User: The target is a ribonuclease HI family protein from Spirochaetota: MYVDGASKGNPGPAGIGIVIYDGDDRLVGKVSAYIGKKTNNQAEYSALLRAIQLALYFKTKTLKIRSDSELVVRQLTGEYQVSNANIKKLYERVMELKKQIPNVKIEHVMRNFNEKADFLAKKAADKKDKIR

The starting minibinder is: DKEEEKAAKKEARKLLKTKARKRRAKAVGVSKEYEKALDKVADKIFEKINKRASKMLLFFLKFDGPFEITLVTGGISYTITLAEDGEVEFEEEQ

Structure prediction before any mutation:
């Protein structure tokens, strides 16, 4: 899965984007969803959390998640500490659910390899702003 | 396995309509015309999408907020939109 979160402001109207492939790299689906007012990091964690929840829903045994947020990926690998209270709750939830899936890899990718997920996240955040 | 597909479609159809009506009532109110349109678009959606797509739609229907989801069924991409005001759209892509 490829995931991204975006907000229009820090915090501001936020969205998540998820692009889902099966084990043969075939597109299964795409999601663009508004998640309320969030910081950029909250949006990124929310996208990851949703991807893990989806994998659990389908009883997936092997999950690969790609994110263009180096901070979030390094926090989830243990390379960076999580000190922000708001982010820490999301981090702990992700880590708890991750343990329920036998094989999970969370990888950083460059923004240009995450363009679809980035577009979907921004689309969701922008749609809410335009309604005003 | 058609039984599981029917169950997934039934549950997803029910939740889609419930979520859409709730948003519509909050925004502008639920009219008879809206209800008729909602039933028609729901029928179109669940006529076209398969079991996996229906389960994915059901999963994302549990979120608050507007969303757009594209689901691949038989090599065809279908896009379903649940707007903030309760409008539901269904489009075949390709």
């Amino acid at each position: 899965m490829y995931v991204d979160g975006a907000s229009k402001g820090n915090p501001g109207p936020a969205g998540i984007g998820i692009v889902i492939y099966d084990g043969d790299d075939r597109l299964v689906g795409k999601v663009s969803a508004y998640i309320g007012k969030k910081t950029n990091n909250q949006a990124e964690y929310s996208a990851l959390l949703r991807a893990i929840q989806l994998a659990l829903y389908f009883k997936t045994k092997t999950l690969k998640i790609r994110s263009d947020s180096e901070l979030v990926v390094r926090q989830l690998t243990g390379e960076y500490q999580v000190s922000n209270a708001n982010i820490k709750k999301l981090y702990e939830r992700v880590m708890e659910l991750k343990k329920q899936i036998p094989n999970v890899k969370i990888e950083h990718v460059m923004r240009n390899f995450n363009e679809k997920a980035d577009f979907l996240a921004k689309k969701a955040a922008d749609k809410k702003d335009k309604i005003r | 396995d058609k039984e599981e597909e029917k169950a997934a479609k039934k549950e997803a159809r029910k939740l889609l309509k419930t979520k859409a009506r709730k948003r519509r009532a909050k925004a502008v109110g639920v009219s008879k015309e809206y209800e008729k349109a909602l039933d028609k678009v729901a029928d179109k959606i669940f006529e076209k999408i398969n079991k996996r797509a229906s389960k994915m739609l059901l999963f994302f229907l549990k979120f608050d907020g507007p969303f757009e989801i594209t689901l691949v069924t038989g090599g065809i991409s279908y896009t379903i939109t649940l707007a903030e005001d309760g409008e539901v759209e269904f489009e075949e892509e390709q």

All structures and binding outcomes here are model predictions, not measurements.

In the first trial, what happens with isoleucine in place of the binder's Phe60 and lysine in place of its Val72?

Expert: Predicted binding is much weaker, so the start remains the reference. In helix 3, Phe60 lies against the target's Val31, Arg50 and Leu54, while isoleucine reaches only Val31. Lys72, in strand 1, keeps valine's contacts with the target's Leu27 and Val28, so suspicion falls on position 60, though neither change is isolated.

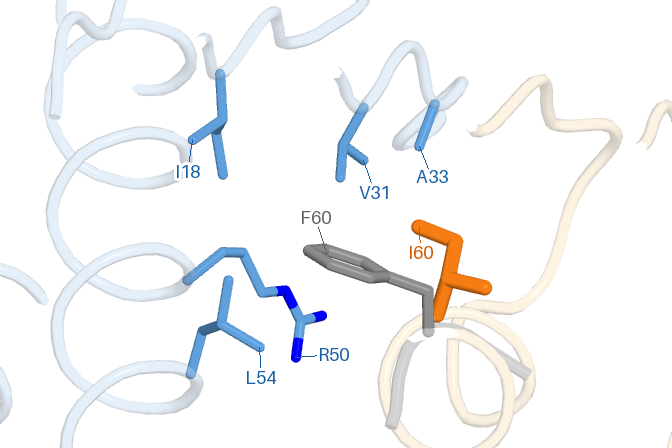
Isoleucine (orange) in place of Phe60 (gray), with the target's Val31, Arg50 and Leu54 (blue). Here and below, any dashes link polar atoms that lie close in one sampled model; the discussion ignores those that don't recur across predictions.

User: What about glutamine in place of Lys55 and serine in place of Glu68?

Expert: This scores below the reference. In helix 3, Gln55 preserves lysine's contacts with the target's Tyr57 and Phe58. In strand 1, Ser68 keeps the backbone hydrogen bond to the target's Ser32 but loses the salt bridge to Lys123, a plausible cost.

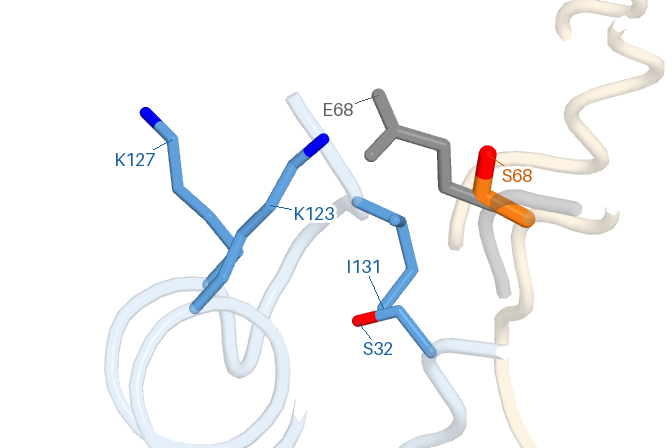
Serine in place of Glu68, with the target's Ser32 and Lys123.

User: Threonine in place of Pro66 and glutamine in place of Leu71?

Expert: The modelled interaction gets weaker. Thr66 retains the loop's backbone hydrogen bond to the target's Tyr34, but not proline's snug fit against that residue. Position 71 only grazes the target either way.

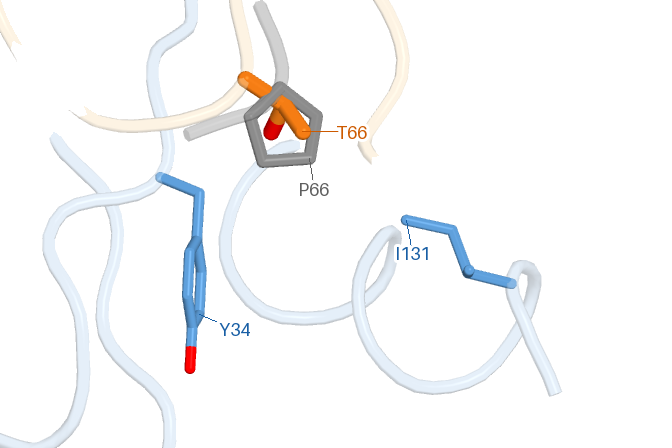
Threonine in place of Pro66, with the target's Tyr34 and Ile131.

User: Isoleucine in place of Lys55 and leucine in place of Val72?

Expert: The pair is predicted to diminish binding. Ile55 still touches the target's Tyr57 and Phe58 but loses the backbone hydrogen bond involving Tyr57. Leu72 keeps valine's contacts, while the binder's Arg52 and Met56 slip off the target's Val28.

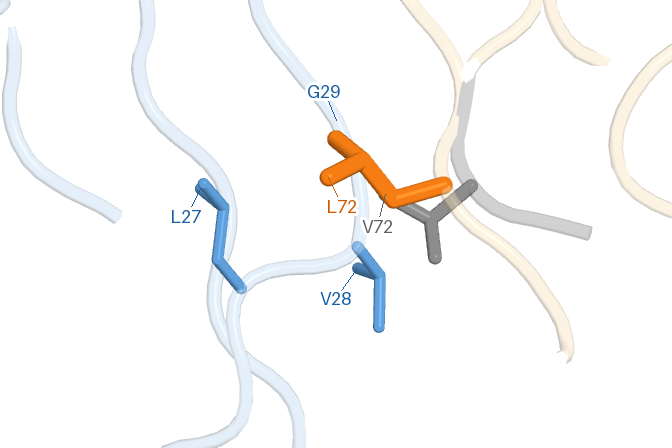
Leucine in place of Val72, with the target's Leu27 and Val28.

User: Methionine in place of both Phe59 and Phe60?

Expert: It underperforms in silico. Phe59, in helix 3, spans the target's Arg50, Gln53, Leu54 and Tyr57, whereas methionine keeps only Gln53 and Leu54. Met60 touches just Val31. The flexible chains may cover this surface less well than the two rings together.

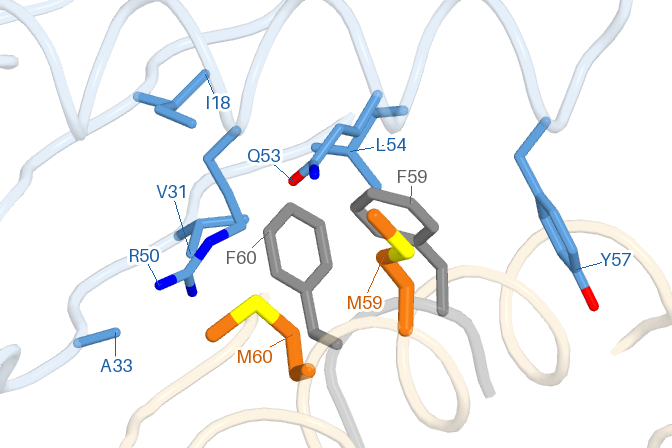
Methionine in place of Phe59 and Phe60, with the target's Val31, Gln53, Leu54 and Tyr57.

User: Valine in place of Lys55 and glutamate in place of Phe60?

Expert: This scores far below the reference. The binder cannot be placed reliably, so its new contacts are unknown. Putting a charge beside the target's hydrophobic Val31 and Leu54 is probably costly.

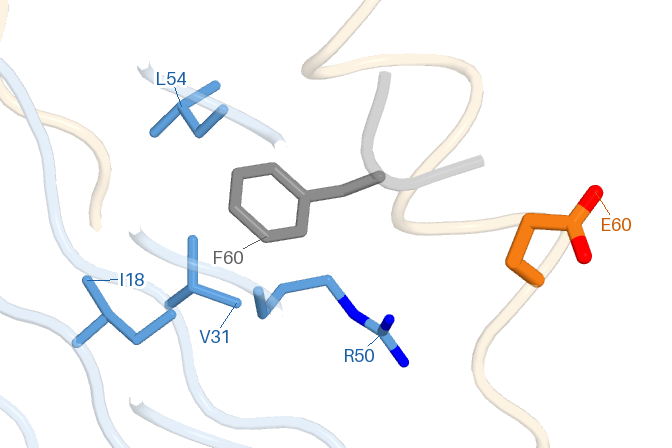
Glutamate in place of Phe60, overlaid on the reference pose, with the target's Val31 and Leu54.

User: Tryptophan in place of Gly65 and histidine in place of Glu68?

Expert: The modelled interaction gets much weaker, and the pose is uncertain. Tryptophan may crowd a loop where glycine only brushes the target's Tyr34, and histidine lacks the negative charge that pairs with the target's Lys123.

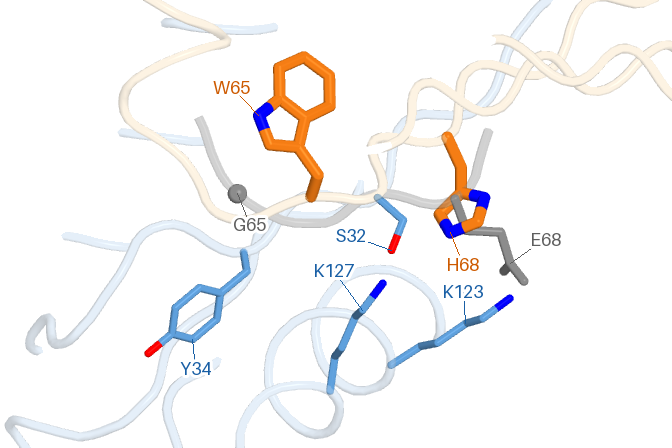
Tryptophan in place of Gly65 and histidine in place of Glu68, with the target's Tyr34 and Lys123.

User: Lysine in place of both Glu47 and Ala83?

Expert: Predicted binding is stronger, and this becomes the reference, with both lysines carried forward. Neither position, in helix 2 and strand 2 respectively, touches the target consistently before or after, and Phe60 loses contact with the target's Arg50. The contacts do not explain the gain.

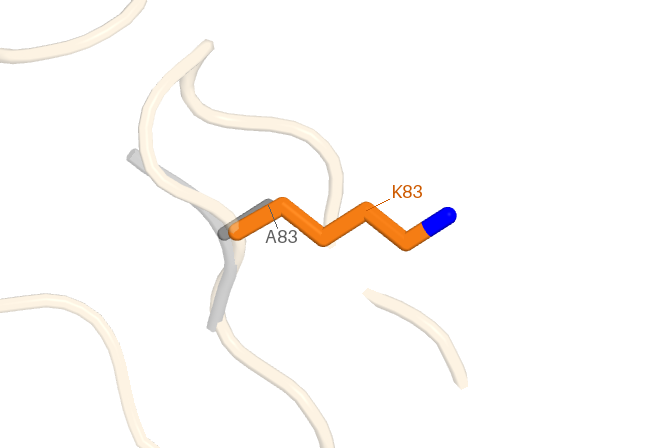
Lysine in place of Ala83, with no target residue close enough to draw.

User: Leucine in place of Phe60 and tyrosine in place of Glu68?

Expert: These are predicted to diminish binding sharply. In the new reference, Phe60 meets the target's Ile18, Val31 and Leu54; leucine meets only Val31. Tyr68 rests against the target's Ser32 and Lys123 but cannot form the salt bridge.

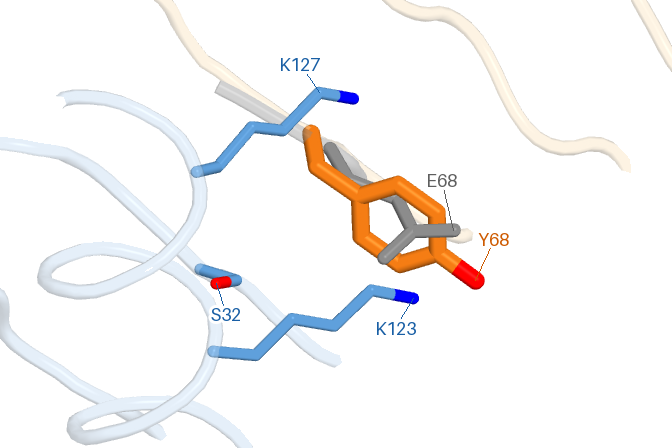
Tyrosine in place of Glu68, with the target's Ser32 and Lys123.

User: Asparagine in place of Arg52 and histidine in place of Phe67?

Expert: This scores below the reference. In helix 3, the shorter Asn52 keeps the target's Phe58 but loses its Val28. In strand 1, His67 trades the target's Ala33 for Ser32 and Lys123, and Gly65 takes over Pro66's backbone bond to the target's Tyr34, suggesting that the strand has shifted.

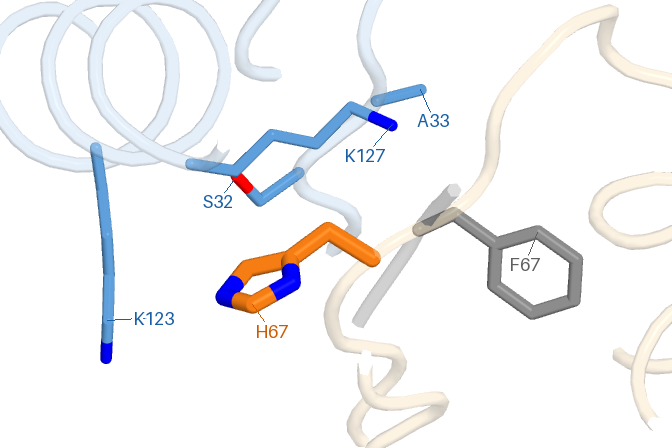
Histidine in place of Phe67, with the target's Ser32, Ala33 and Lys123.

User: Tyrosine in place of Lys55 and leucine in place of Phe59?

Expert: Predicted binding is weaker. Tyr55 touches the target's Tyr57 but loses the hydrogen bond there and the contact with Phe58. Leu59 keeps phenylalanine's partners and adds the target's Arg50, so the contact list shows no loss at 59.

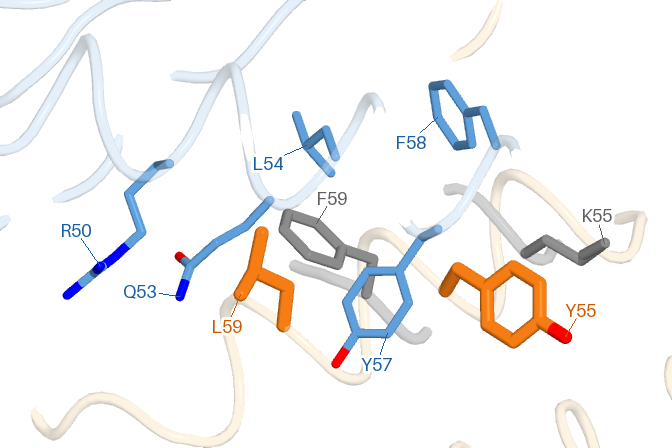
Tyrosine in place of Lys55 and leucine in place of Phe59, with the target's Leu54, Tyr57 and Phe58.

User: Threonine in place of Met56 and aspartate in place of Glu84?

Expert: The design underperforms in silico. From helix 3, Met56 reaches the target's Val28 and Phe58; the shorter, more polar threonine reaches only Phe58. Loop position 84 merely skims the target's C-terminal tail with either acid.

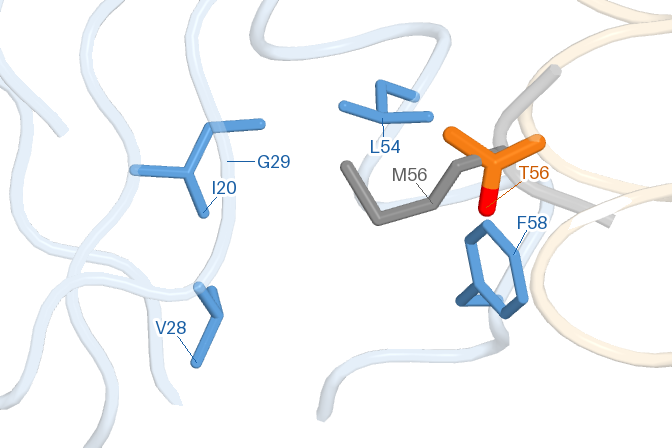
Threonine in place of Met56, with the target's Val28 and Phe58.

User: Serine in place of Lys55 and isoleucine in place of Phe60?

Expert: Predicted binding is far weaker. Ser55 loses the hydrogen bond involving the target's Tyr57, and Ile60 keeps only the target's Val31. Both trials with Ile60 fall steeply, hinting that its branched shape fits poorly here.

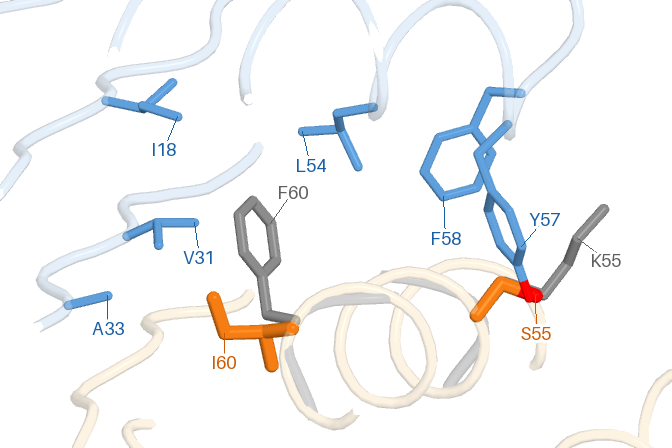
Serine in place of Lys55 and isoleucine in place of Phe60, with the target's Val31, Leu54 and Tyr57.

User: Tryptophan in place of Phe63 and aspartate in place of Phe67?

Expert: This scores far below the reference, with no dependable placement. In the reference, the loop's Phe63 leans on the target's Arg50, and Phe67 covers its Ala33. Extra bulk at 63 or a charge at 67 could be responsible.

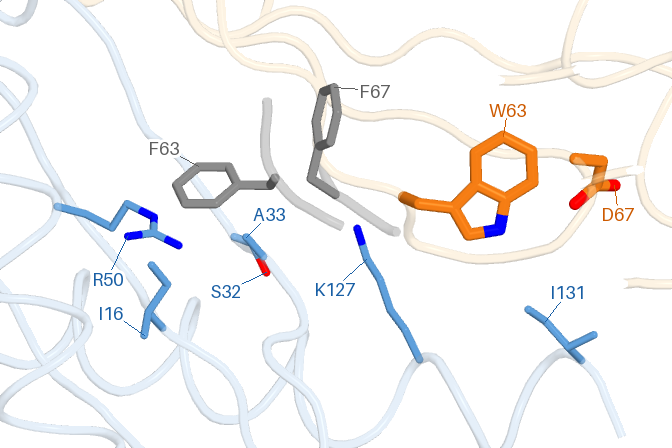
Tryptophan in place of Phe63 and aspartate in place of Phe67, overlaid on the reference pose, with the target's Ala33 and Arg50.

User: Leucine in place of Phe67 and threonine in place of Ile69?

Expert: The modelled interaction gets weaker. Leu67 only grazes the target's Ala33, perhaps lacking the ring's reach. Thr69, also in strand 1, keeps contact with the target's Val31 and adds a hydrogen bond to the Lys30 backbone, without rescuing the pair.

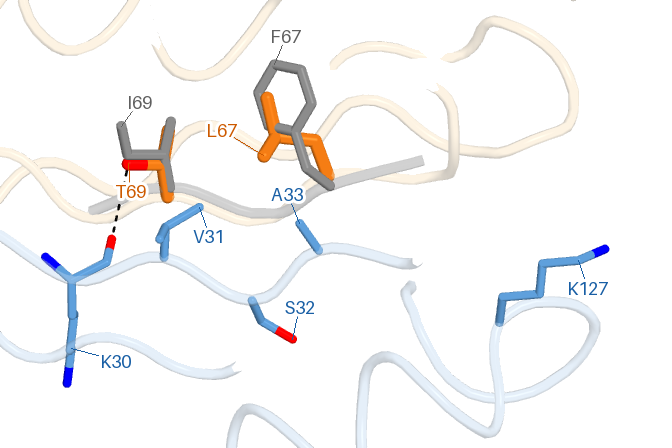
Leucine in place of Phe67 and threonine in place of Ile69, with the target's Lys30, Val31 and Ala33.

User: Glycine in place of Phe67 and glutamine in place of Glu68?

Expert: The pair underperforms badly in silico. Glycine has no side chain to cover the target's Ala33 and may loosen the strand. Gln68 turns the salt bridge with the target's Lys123 into a neutral hydrogen bond.

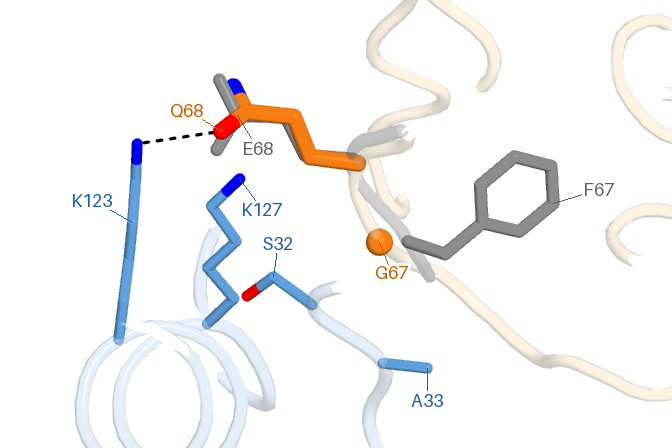
Glycine in place of Phe67 and glutamine in place of Glu68, with the target's Ala33 and Lys123.

User: Tyrosine in place of Thr70 and alanine in place of Glu84?

Expert: Predicted binding is weaker. In strand 1, Tyr70 keeps threonine's backbone bond and contact with the target's Lys30, and position 84 stays peripheral. Met56 loses the target's Val28, but the contacts offer no clear cause.

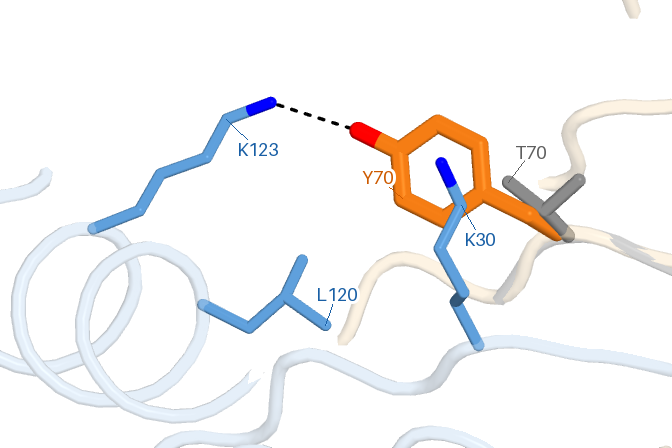
Tyrosine in place of Thr70, with the target's Lys30 and Lys123.

User: Tryptophan in place of Arg52 and tyrosine in place of Lys55?

Expert: These are predicted to diminish binding. Trp52 keeps the target's Phe58 but loses its Val28, while Tyr55 preserves lysine's contacts. Adding rings beside the target's aromatic residues brings no evident benefit.

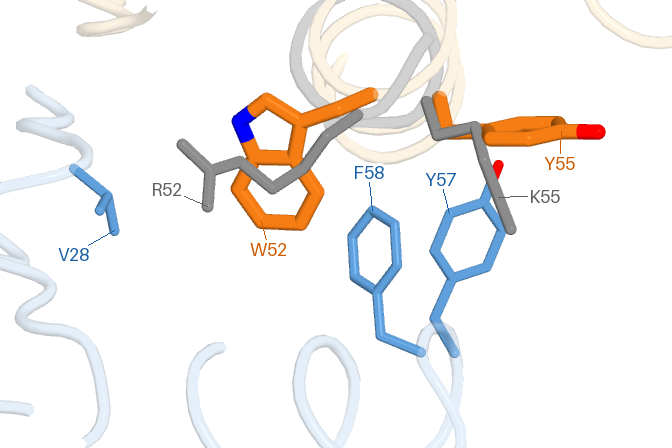
Tryptophan in place of Arg52 and tyrosine in place of Lys55, with the target's Val28, Tyr57 and Phe58.

User: Lysine in place of the binder's Val28 and methionine in place of Phe60?

Expert: This outperforms the reference in silico, and both changes are kept. Position 28, in helix 1, has no lasting target contact either way. Met60 touches only the target's Val31, but Met56 gains the target's Leu54 and Phe63 its Gln53, while Arg52 and Met56 leave the target's Val28.

Methionine's flexibility may let its neighbours settle. However, Ile60 and Leu60 also touch only Val31, and Met60 scores below its reference when paired with Met59, so neither change can claim the gain alone.

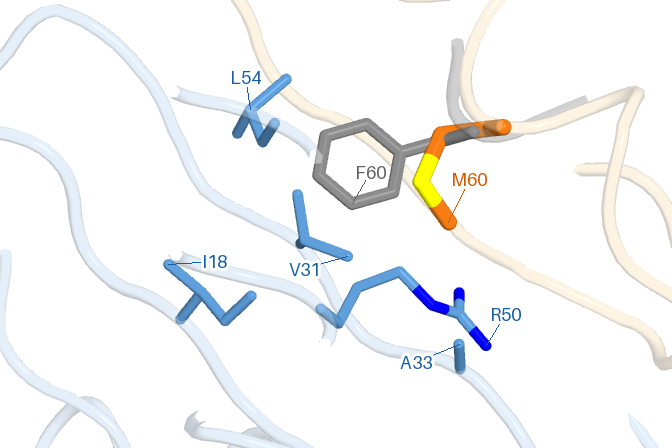
Methionine in place of Phe60, with the target's Ile18, Val31 and Leu54.

User: Which design is best overall?

Expert: That one, which scores above the start with a confidently predicted interface. It carries Lys28, Lys47, Met60 and Lys83: DKEEEKAAKKEARKLLKTKARKRRAKAKGVSKEYEKALDKVADKIFKKINKRASKMLLFMLKFDGPFEITLVTGGISYTITLKEDGEVEFEEEQ

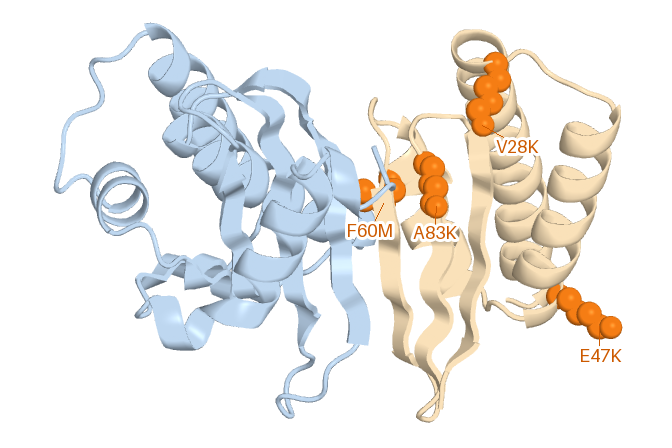
The final complex, with the target pale blue, the binder pale orange and the changed side chains as orange spheres.

User: What does this target want from a binder?

Expert: The predictions favor a strand paired with the target's own, alongside a helix covering its hydrophobic patch. Binder positions 66, 68, 70 and 72 make backbone hydrogen bonds to the target's Tyr34, Ser32, Lys30 and Val28. The favored side chains there are proline at 66, an aromatic ring at 67 over the target's Ala33, and an acid at 68 for its Lys123.

In helix 3, they favor long side chains, Arg52, Lys55 and Met56, against the target's Phe58, with Lys55 also meeting Tyr57. Phe59 and the loop's Phe63 cover the target's Arg50 and Gln53, with Phe59 extending to Leu54 and Tyr57. Position 60 suits phenylalanine or, in the right setting, methionine against the target's Val31. Both improved designs add lysines at positions without steady contacts at the time, although in the final model Lys83 touches the target's Lys130 and Ile131.

The predictions argue against isoleucine, leucine or glutamate at 60, glycine or aspartate at 67, and losing the charge at 68. Because every trial pairs two changes, these preferences remain inferences.